How does a binder grip a surface where small hydrophobic side chains sit right beside charged ones? It has to cover the greasy parts while offering a partner to each charge it shields from water. That is the problem at this site on a bacterial N-acetyltransferase domain-containing protein, where leucines, alanines and prolines mingle with glutamates and arginines.

Here is the target: MEIIRSCQTSDLAGLLELYAELRPHDATLPGPQAMECWQQLLNSPHTEIIVAEIDGRLASTCQLGLVPTLTNGGQPFGIIEHVVTSAPYRRQGLSRKVIEKALSLAWEMGCYKVMLLSGENRPEAHQLYEKIGFQSGIERGFVIKKPINSDPG

And here is our starting nanobody: EVQLVESGGGVVQPGGSLRLSCAASGFTGDILTMYWYRQAAGIERELIARIISDGRPDYVDSVKGRFTISRDNSENTMYLQMNSLRAEDTGLYYCAAFILNDETLSFYFYWGQGTLVTVSS

Co-folded model of the target and the binder:
Amino acid sequence: MEIIRSCQTSDLAGLLELYAELRPHDATLPGPQAMECWQQLLNSPHTEIIVAEIDGRLASTCQLGLVPTLTNGGQPFGIIEHVVTSAPYRRQGLSRKVIEKALSLAWEMGCYKVMLLSGENRPEAHQLYEKIGFQSGIERGFVIKKPINSDPG
Amino acid sequence: EVQLVESGGGVVQPGGSLRLSCAASGFTGDILTMYWYRQAAGIERELIARIISDGRPDYVDSVKGRFTISRDNSENTMYLQMNSLRAEDTGLYYCAAFILNDETLSFYFYWGQGTLVTVSS
Repeated sequence: MEIIRSCQTSDLAGLLELYAELRPHDATLPGPQAMECWQQLLNSPHTEIIVAEIDGRLASTCQLGLVPTLTNGGQPFGIIEHVVTSAPYRRQGLSRKVIEKALSLAWEMGCYKVMLLSGENRPEAHQLYEKIGFQSGIERGFVIKKPINSDPG
Repeated sequence: EVQLVESGGGVVQPGGSLRLSCAASGFTGDILTMYWYRQAAGIERELIARIISDGRPDYVDSVKGRFTISRDNSENTMYLQMNSLRAEDTGLYYCAAFILNDETLSFYFYWGQGTLVTVSS
């Protein structure tokens, strides 16, 4: 049985499992830190995490962030990040379903646009986003990461 | 200290079989999910199979039908039966486990050190 829904308090373990699969070489958050981050996410009015549940287990997720603004009539904009589908569940349309649910919630919450960034060498992901309705090439993305030495000049 | 120790790797010919095992020790609480990952030279690790505490397995398509994951909760040991091996199955095979620590009530993901499987003609 497949269910597409917003995350619930009980989803922490399943979400941590999915994120660990995405980044198998990264350090996992210690449990107390994960609980603190989780409470902040659950209490935030500006974050929605969408999950796909297959037979009681989380199989896919994405995260929607909302950014309030004073422009566009005070309508917020949205950002989607952390799109993950567990390897055994790929090619079943789950990524599309969680993203479409996130978009539905973004529109319901008054967003005037939703954007995401995708790596340049991800043509299947680009095709998926375009089929959903995202337009590429209309803006240019720029990314800056915190310097490794932690002493910003 | 939590340890995951893999064994059973070796050299086999194409079409052959191997059985890997992974023994977990030093943990407090429950092992929720155990995993096998595979890493070929120059490539990132990839999940190939997982098994939850009730014994339900999940596989990626490239190993489905050829590999069987199983788990013995009384021994805290997981197995991977690999049949019909191919050259592309060559790599380091890592055990991993997602564990609920019942003293801290927190979730942790642990890795083994890997066991080498070489499939060569």

Residues are numbered sequentially along each chain, not by an antibody scheme. Every structure and every effect on binding that follows comes from computation, and none from experiment. Each design is compared with the parent sequence, meaning the best one so far.

## Design 1: F98L and Y108E

We begin in CDR3 with F98L and Y108E, and the predicted effect is strongly positive. Phe98 lies against the target's Ala13, Leu16 and Glu17, and the smaller leucine keeps Ala13 and Glu17. Tyr108 has no lasting partner, while Glu108 just grazes the target's Gly31.

Elsewhere, some contacts with the target's Arg57 and Tyr89 disappear, and the binder's framework gains others with Glu21, Pro24 and His25. Perhaps the nanobody settles differently, but we cannot credit either change alone. Both carry forward.

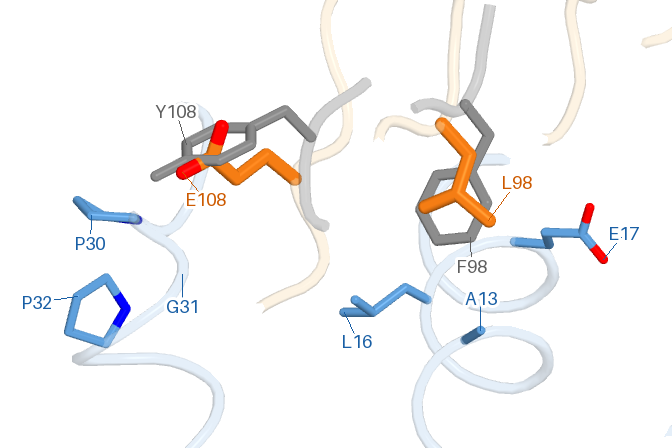
F98L and Y108E near target Ala13, Leu16, Glu17 and Gly31, with old side chains gray, new ones orange and target residues blue. Each close-up shows one of several predicted models, with close polar atoms joined by dashes; some don't hold up in repeat predictions, and the text doesn't count them.

## Design 2: S106E

S106E, also in CDR3, ranks far worse. Ser106 rests on the target's Gly31, and with glutamate there is no reliable model of the complex. A long, charged side chain may not fit so near the target's backbone.

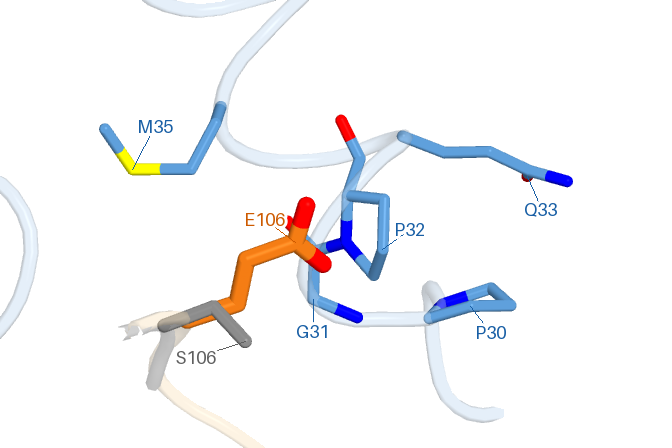
S106E, overlaid on the parent's pose, beside target Gly31, Pro32 and Met35.

## Design 3: R50E

Moving to CDR2, R50E comes out far behind in the prediction. Arg50 lies against the target's Arg57, positive next to positive, so you might expect a charge reversal to help. Yet the variant cannot be placed with confidence, which suggests that the arginine offers something that outweighs the repulsion.

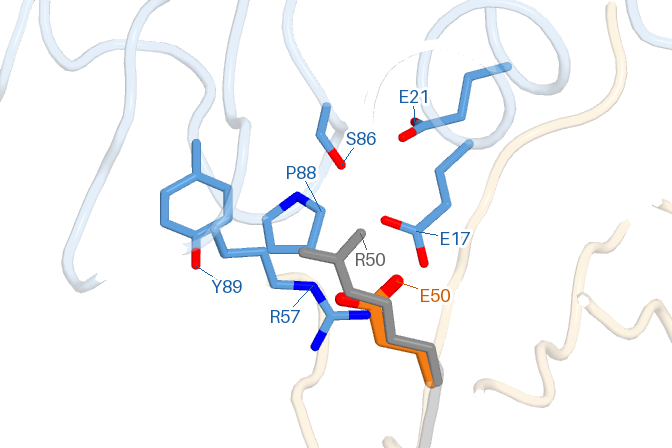
R50E, overlaid on the parent's pose, among target Glu17, Glu21, Arg57 and Ser86.

## Design 4: S53I and R56W

With S53I and R56W in CDR2, the nanobody is predicted to bind much worse. Neither original residue touches the target steadily, and the variant has no dependable binding pose. The contacts do not explain this loss.

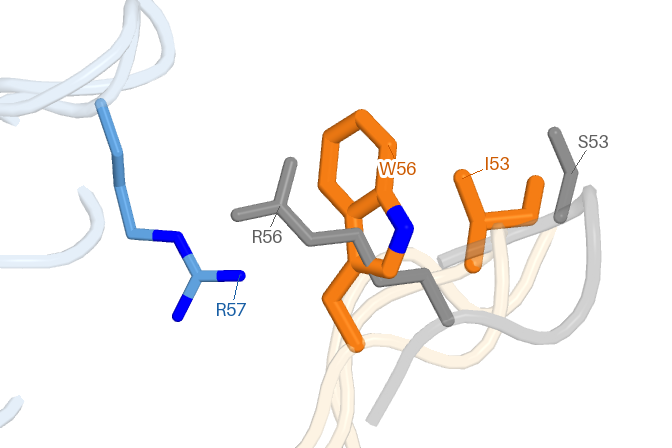
S53I and R56W with target Arg57.

## Design 5: D58G

For D58G, the predicted effect is strongly negative. Asp58 in CDR2 forms a salt bridge with the target's Arg57. Glycine removes the charge and loosens the backbone, either of which could be why no convincing complex emerges.

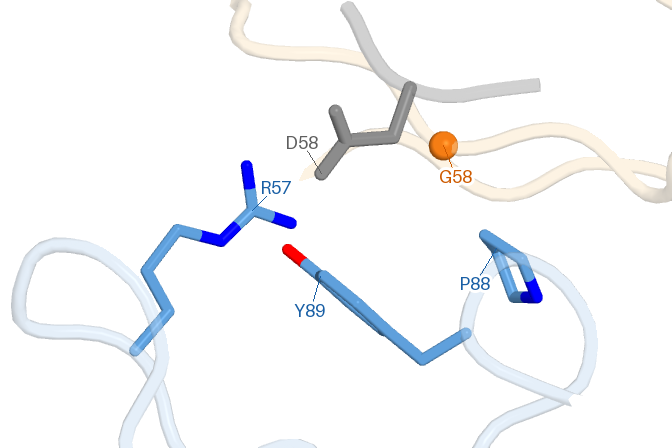
D58G beside target Arg57, Pro88 and Tyr89.

## Design 6: D58A and F109Y

Pairing D58A with F109Y ranks far worse. Alanine cannot make that salt bridge. In CDR3, Phe109 covers the target's Ala20, and tyrosine would bring a hydroxyl to this nonpolar contact. The variant's placement is uncertain, and we cannot divide the blame.

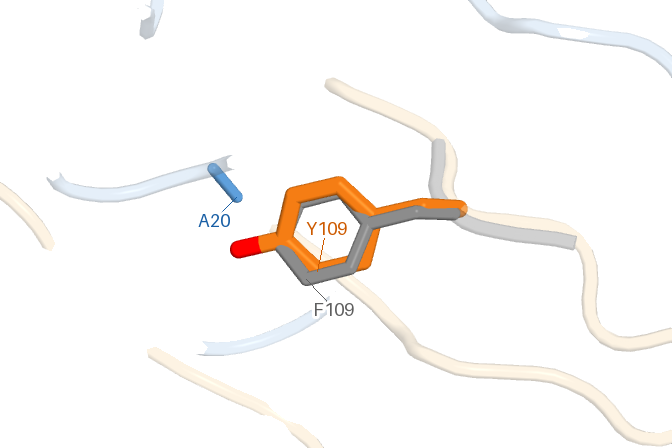
F109Y, overlaid on the parent's pose, at target Ala20.

## Design 7: Y35Q

In CDR1, Y35Q comes out ahead in the prediction. Tyr35 presses on the target's Glu17 and hydrogen-bonds to it, whereas glutamine hardly reaches it. However, the binder's Thr33 and Phe109 now lie against Glu17, and its Ser106 hydrogen-bonds to the backbone of target Gly31. Removing the ring may let other residues move closer. This becomes the parent sequence.

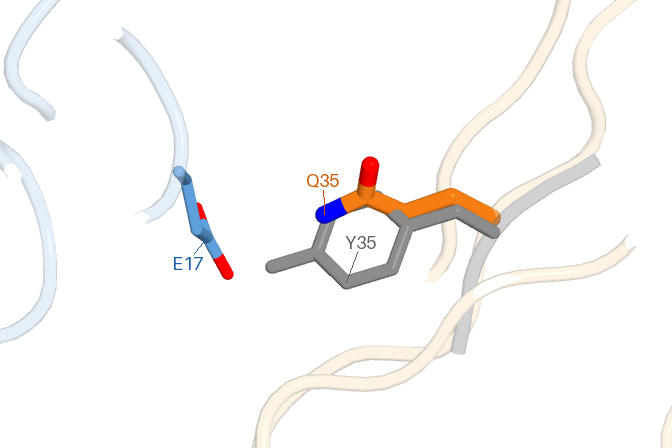
Y35Q beside target Glu17.

## Design 8: Q35Y and F107L

Combining Q35Y with F107L gives a design predicted to bind much worse. Tyr35 recovers its contacts with the target's Glu17, while the binder's Thr33 stops packing there. In CDR3, Phe107 covers the target's Leu12 and Ala13, and leucine reaches Leu16 as well, so touching more residues is no guarantee. Undoing the previous gain probably accounts for part of the loss.

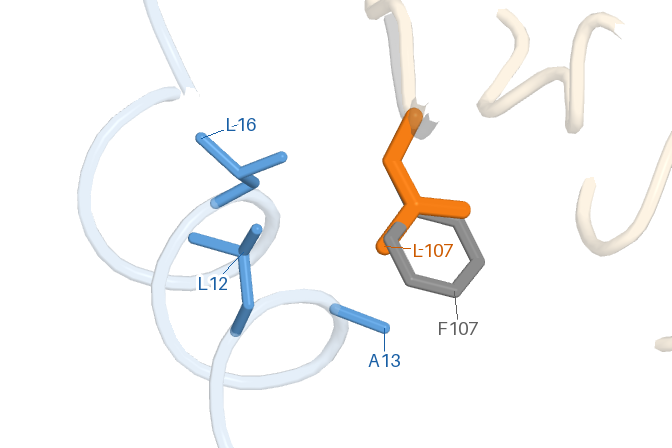
F107L against target Leu12, Ala13 and Leu16.

## Design 9: T33I

T33I, in CDR1, ranks far worse. Thr33 both touches the target's Glu17 and hydrogen-bonds to it. Isoleucine keeps the touch but has no hydroxyl. Contacts shift elsewhere too, but the likely cost is leaving a carboxylate beside hydrocarbon where it had a polar partner.

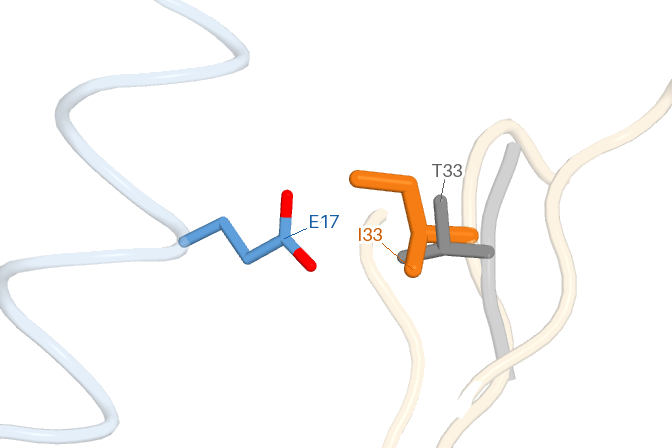
T33I beside target Glu17.

## Design 10: R50N

The change R50N has a strongly negative predicted effect. In the current parent sequence, Arg50 makes a salt bridge with the target's Glu17 and a hydrogen bond with its Ser86. Asparagine gives no trustworthy pose. Taken with R50E, this suggests that the position needs length and positive charge.

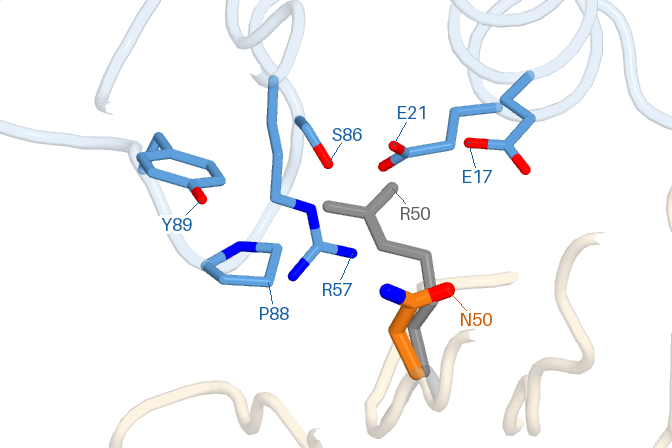
R50N, overlaid on the parent's pose, among target Glu17, Glu21, Arg57 and Ser86.

## Design 11: T33L

Next is T33L, which falls far behind in the prediction. Leucine cannot supply threonine's hydrogen bond to the target's Glu17, and the complex is no longer confidently modelled. Like isoleucine, it points to the value of a small polar side chain here.

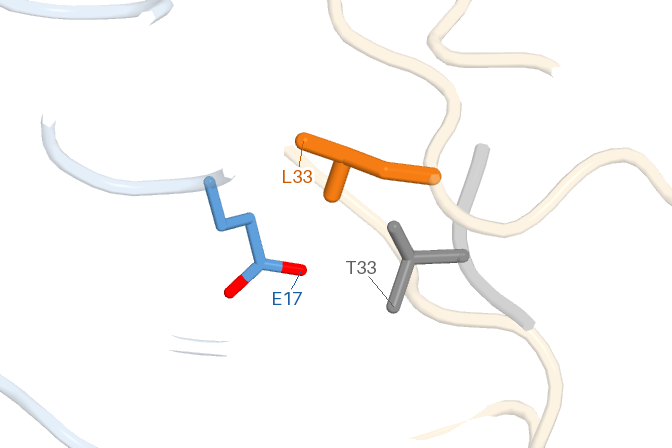
T33L beside target Glu17.

## Design 12: L98I and F107T

Together, L98I and F107T rank about level with the parent sequence. Ile98 meets the target's Ala13, Leu16 and Glu17, as Leu98 does in this parent, and Thr107 keeps phenylalanine's contacts with Leu12 and Ala13. At least in this pairing, an aromatic ring at 107 seems dispensable. Neither change carries forward.

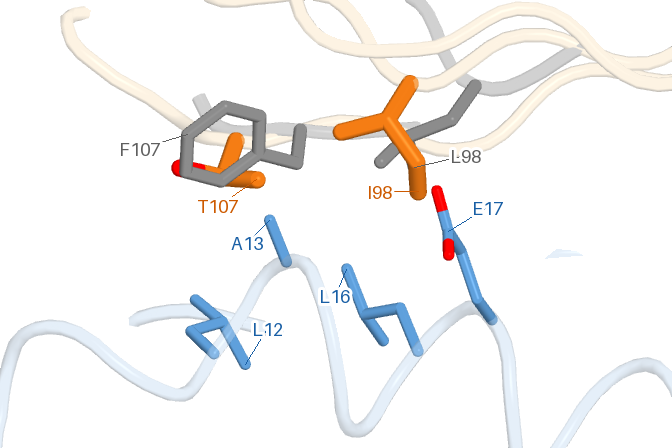
L98I and F107T along target Leu12, Ala13, Leu16 and Glu17.

## Design 13: D58Y and F107S

With D58Y and F107S, predicted binding is far worse. Tyrosine gives up the charge that pairs with the target's Arg57, and serine offers little to cover Leu12 and Ala13. Either could matter, and there is no reliable pose to inspect.

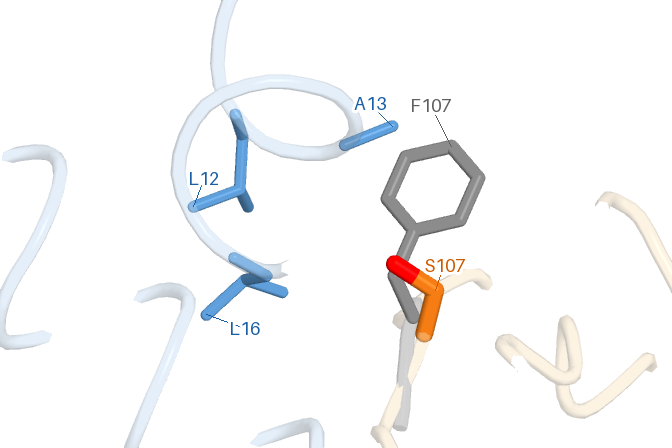
F107S, overlaid on the parent's pose, near target Leu12, Ala13 and Leu16.

## Design 14: D58E

The D58E design is predicted to bind better. Like aspartate, glutamate pairs with the target's Arg57 and touches Pro88, but it also rests against Tyr89 and hydrogen-bonds to it. An extra methylene apparently adds reach while preserving the charge. Meanwhile, the binder's Arg50 switches its salt bridge from target Glu17 to Glu21. Glu58 joins the parent sequence.

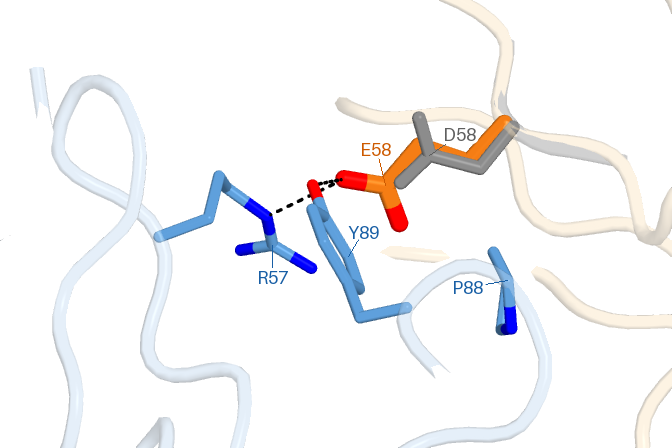
D58E beside target Arg57, Pro88 and Tyr89.

## Design 15: R56W and N101D

R56W with N101D comes out far behind in the prediction. Arg56 only brushes the target's Asp55, Asn101 in CDR3 has no regular partner, and the variant cannot be docked convincingly. The contacts offer no explanation. Both designs containing Trp56 do poorly, but it is never tested alone.

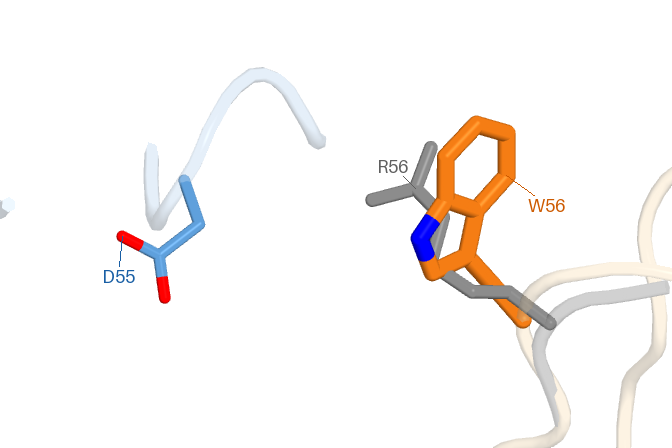
R56W, overlaid on the parent's pose, near target Asp55.

## Design 16: F109N

For F109N, the predicted effect is strongly negative. Phe109 lies across the target's Glu17 and Ala20. Asparagine loses that packing, although it keeps the main-chain hydrogen bond to Thr28 and adds a bond to the backbone of Leu16. The new bond seems a poor exchange for a broad hydrophobic ring.

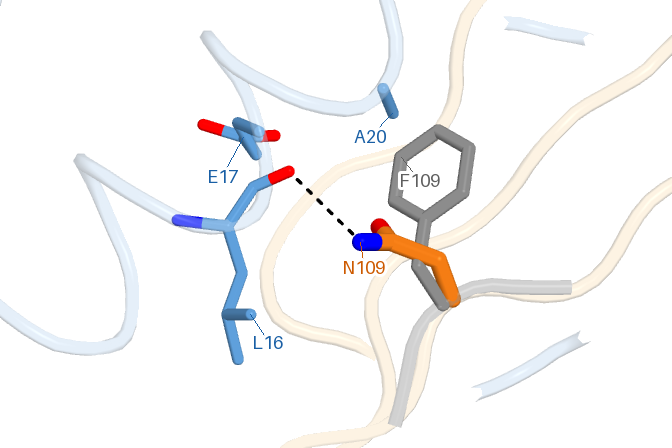
F109N near target Leu16, Glu17 and Ala20.

## Design 17: F107N

F107N ranks worse. Asparagine still touches the target's Ala13 but lets go of Leu12, and the binder's Trp111 loses its hydrogen bond to the backbone of target Pro24. Since the threonine variant keeps Leu12 and holds level, covering this nonpolar patch may matter more than having a ring.

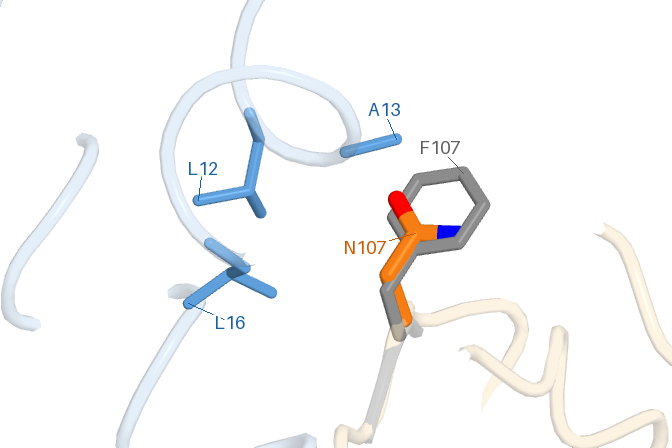
F107N near target Leu12, Ala13 and Leu16.

## What this target wants

The best design overall is Design 14, carrying Y35Q, D58E, F98L and Y108E. It ranks far better than the start, and its interface is predicted with confidence.

Its sequence is: EVQLVESGGGVVQPGGSLRLSCAASGFTGDILTMQWYRQAAGIERELIARIISDGRPEYVDSVKGRFTISRDNSENTMYLQMNSLRAEDTGLYYCAALILNDETLSFEFYWGQGTLVTVSS

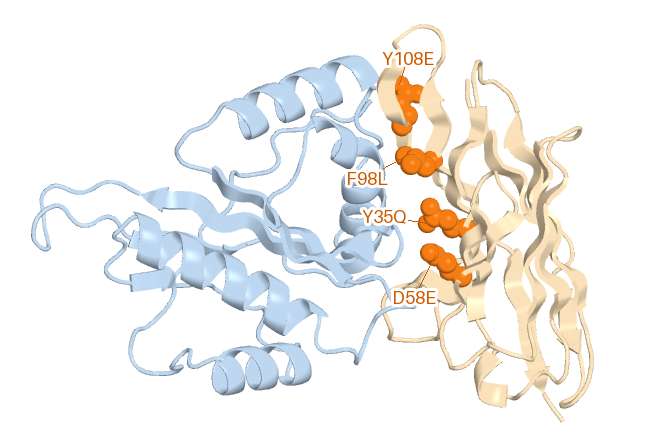
The whole final complex, with the target pale blue, the binder pale orange and side chains that differ from the start as orange spheres.

At the target's charged residues, the predictions favor well-placed polar partners. Glu17 takes hydrogen bonds from the binder's Thr33 and Gln35, with glutamine preferred over tyrosine. The binder's long, positive Arg50 serves target Glu21 and Ser86. An acid at binder position 58 pairs with Arg57, ideally glutamate, which also reaches Tyr89.

Along the target's helix, they favor nonpolar cover from CDR3: Leu98 on Ala13, Phe107 on Leu12 and Ala13, and Phe109 on Ala20, with Ile98 and Thr107 tolerated as a pair. The binder's framework extends the modelled interface over Glu21, Pro24, His25 and Pro88, though no change tests those contacts directly.

The predictions argue against purely hydrophobic residues at binder position 33, replacing Arg50, removing the acid at 58, glutamate at 106, and asparagine at 107 or 109. Tryptophan at 56 is suspect as well, but only on the evidence of paired changes.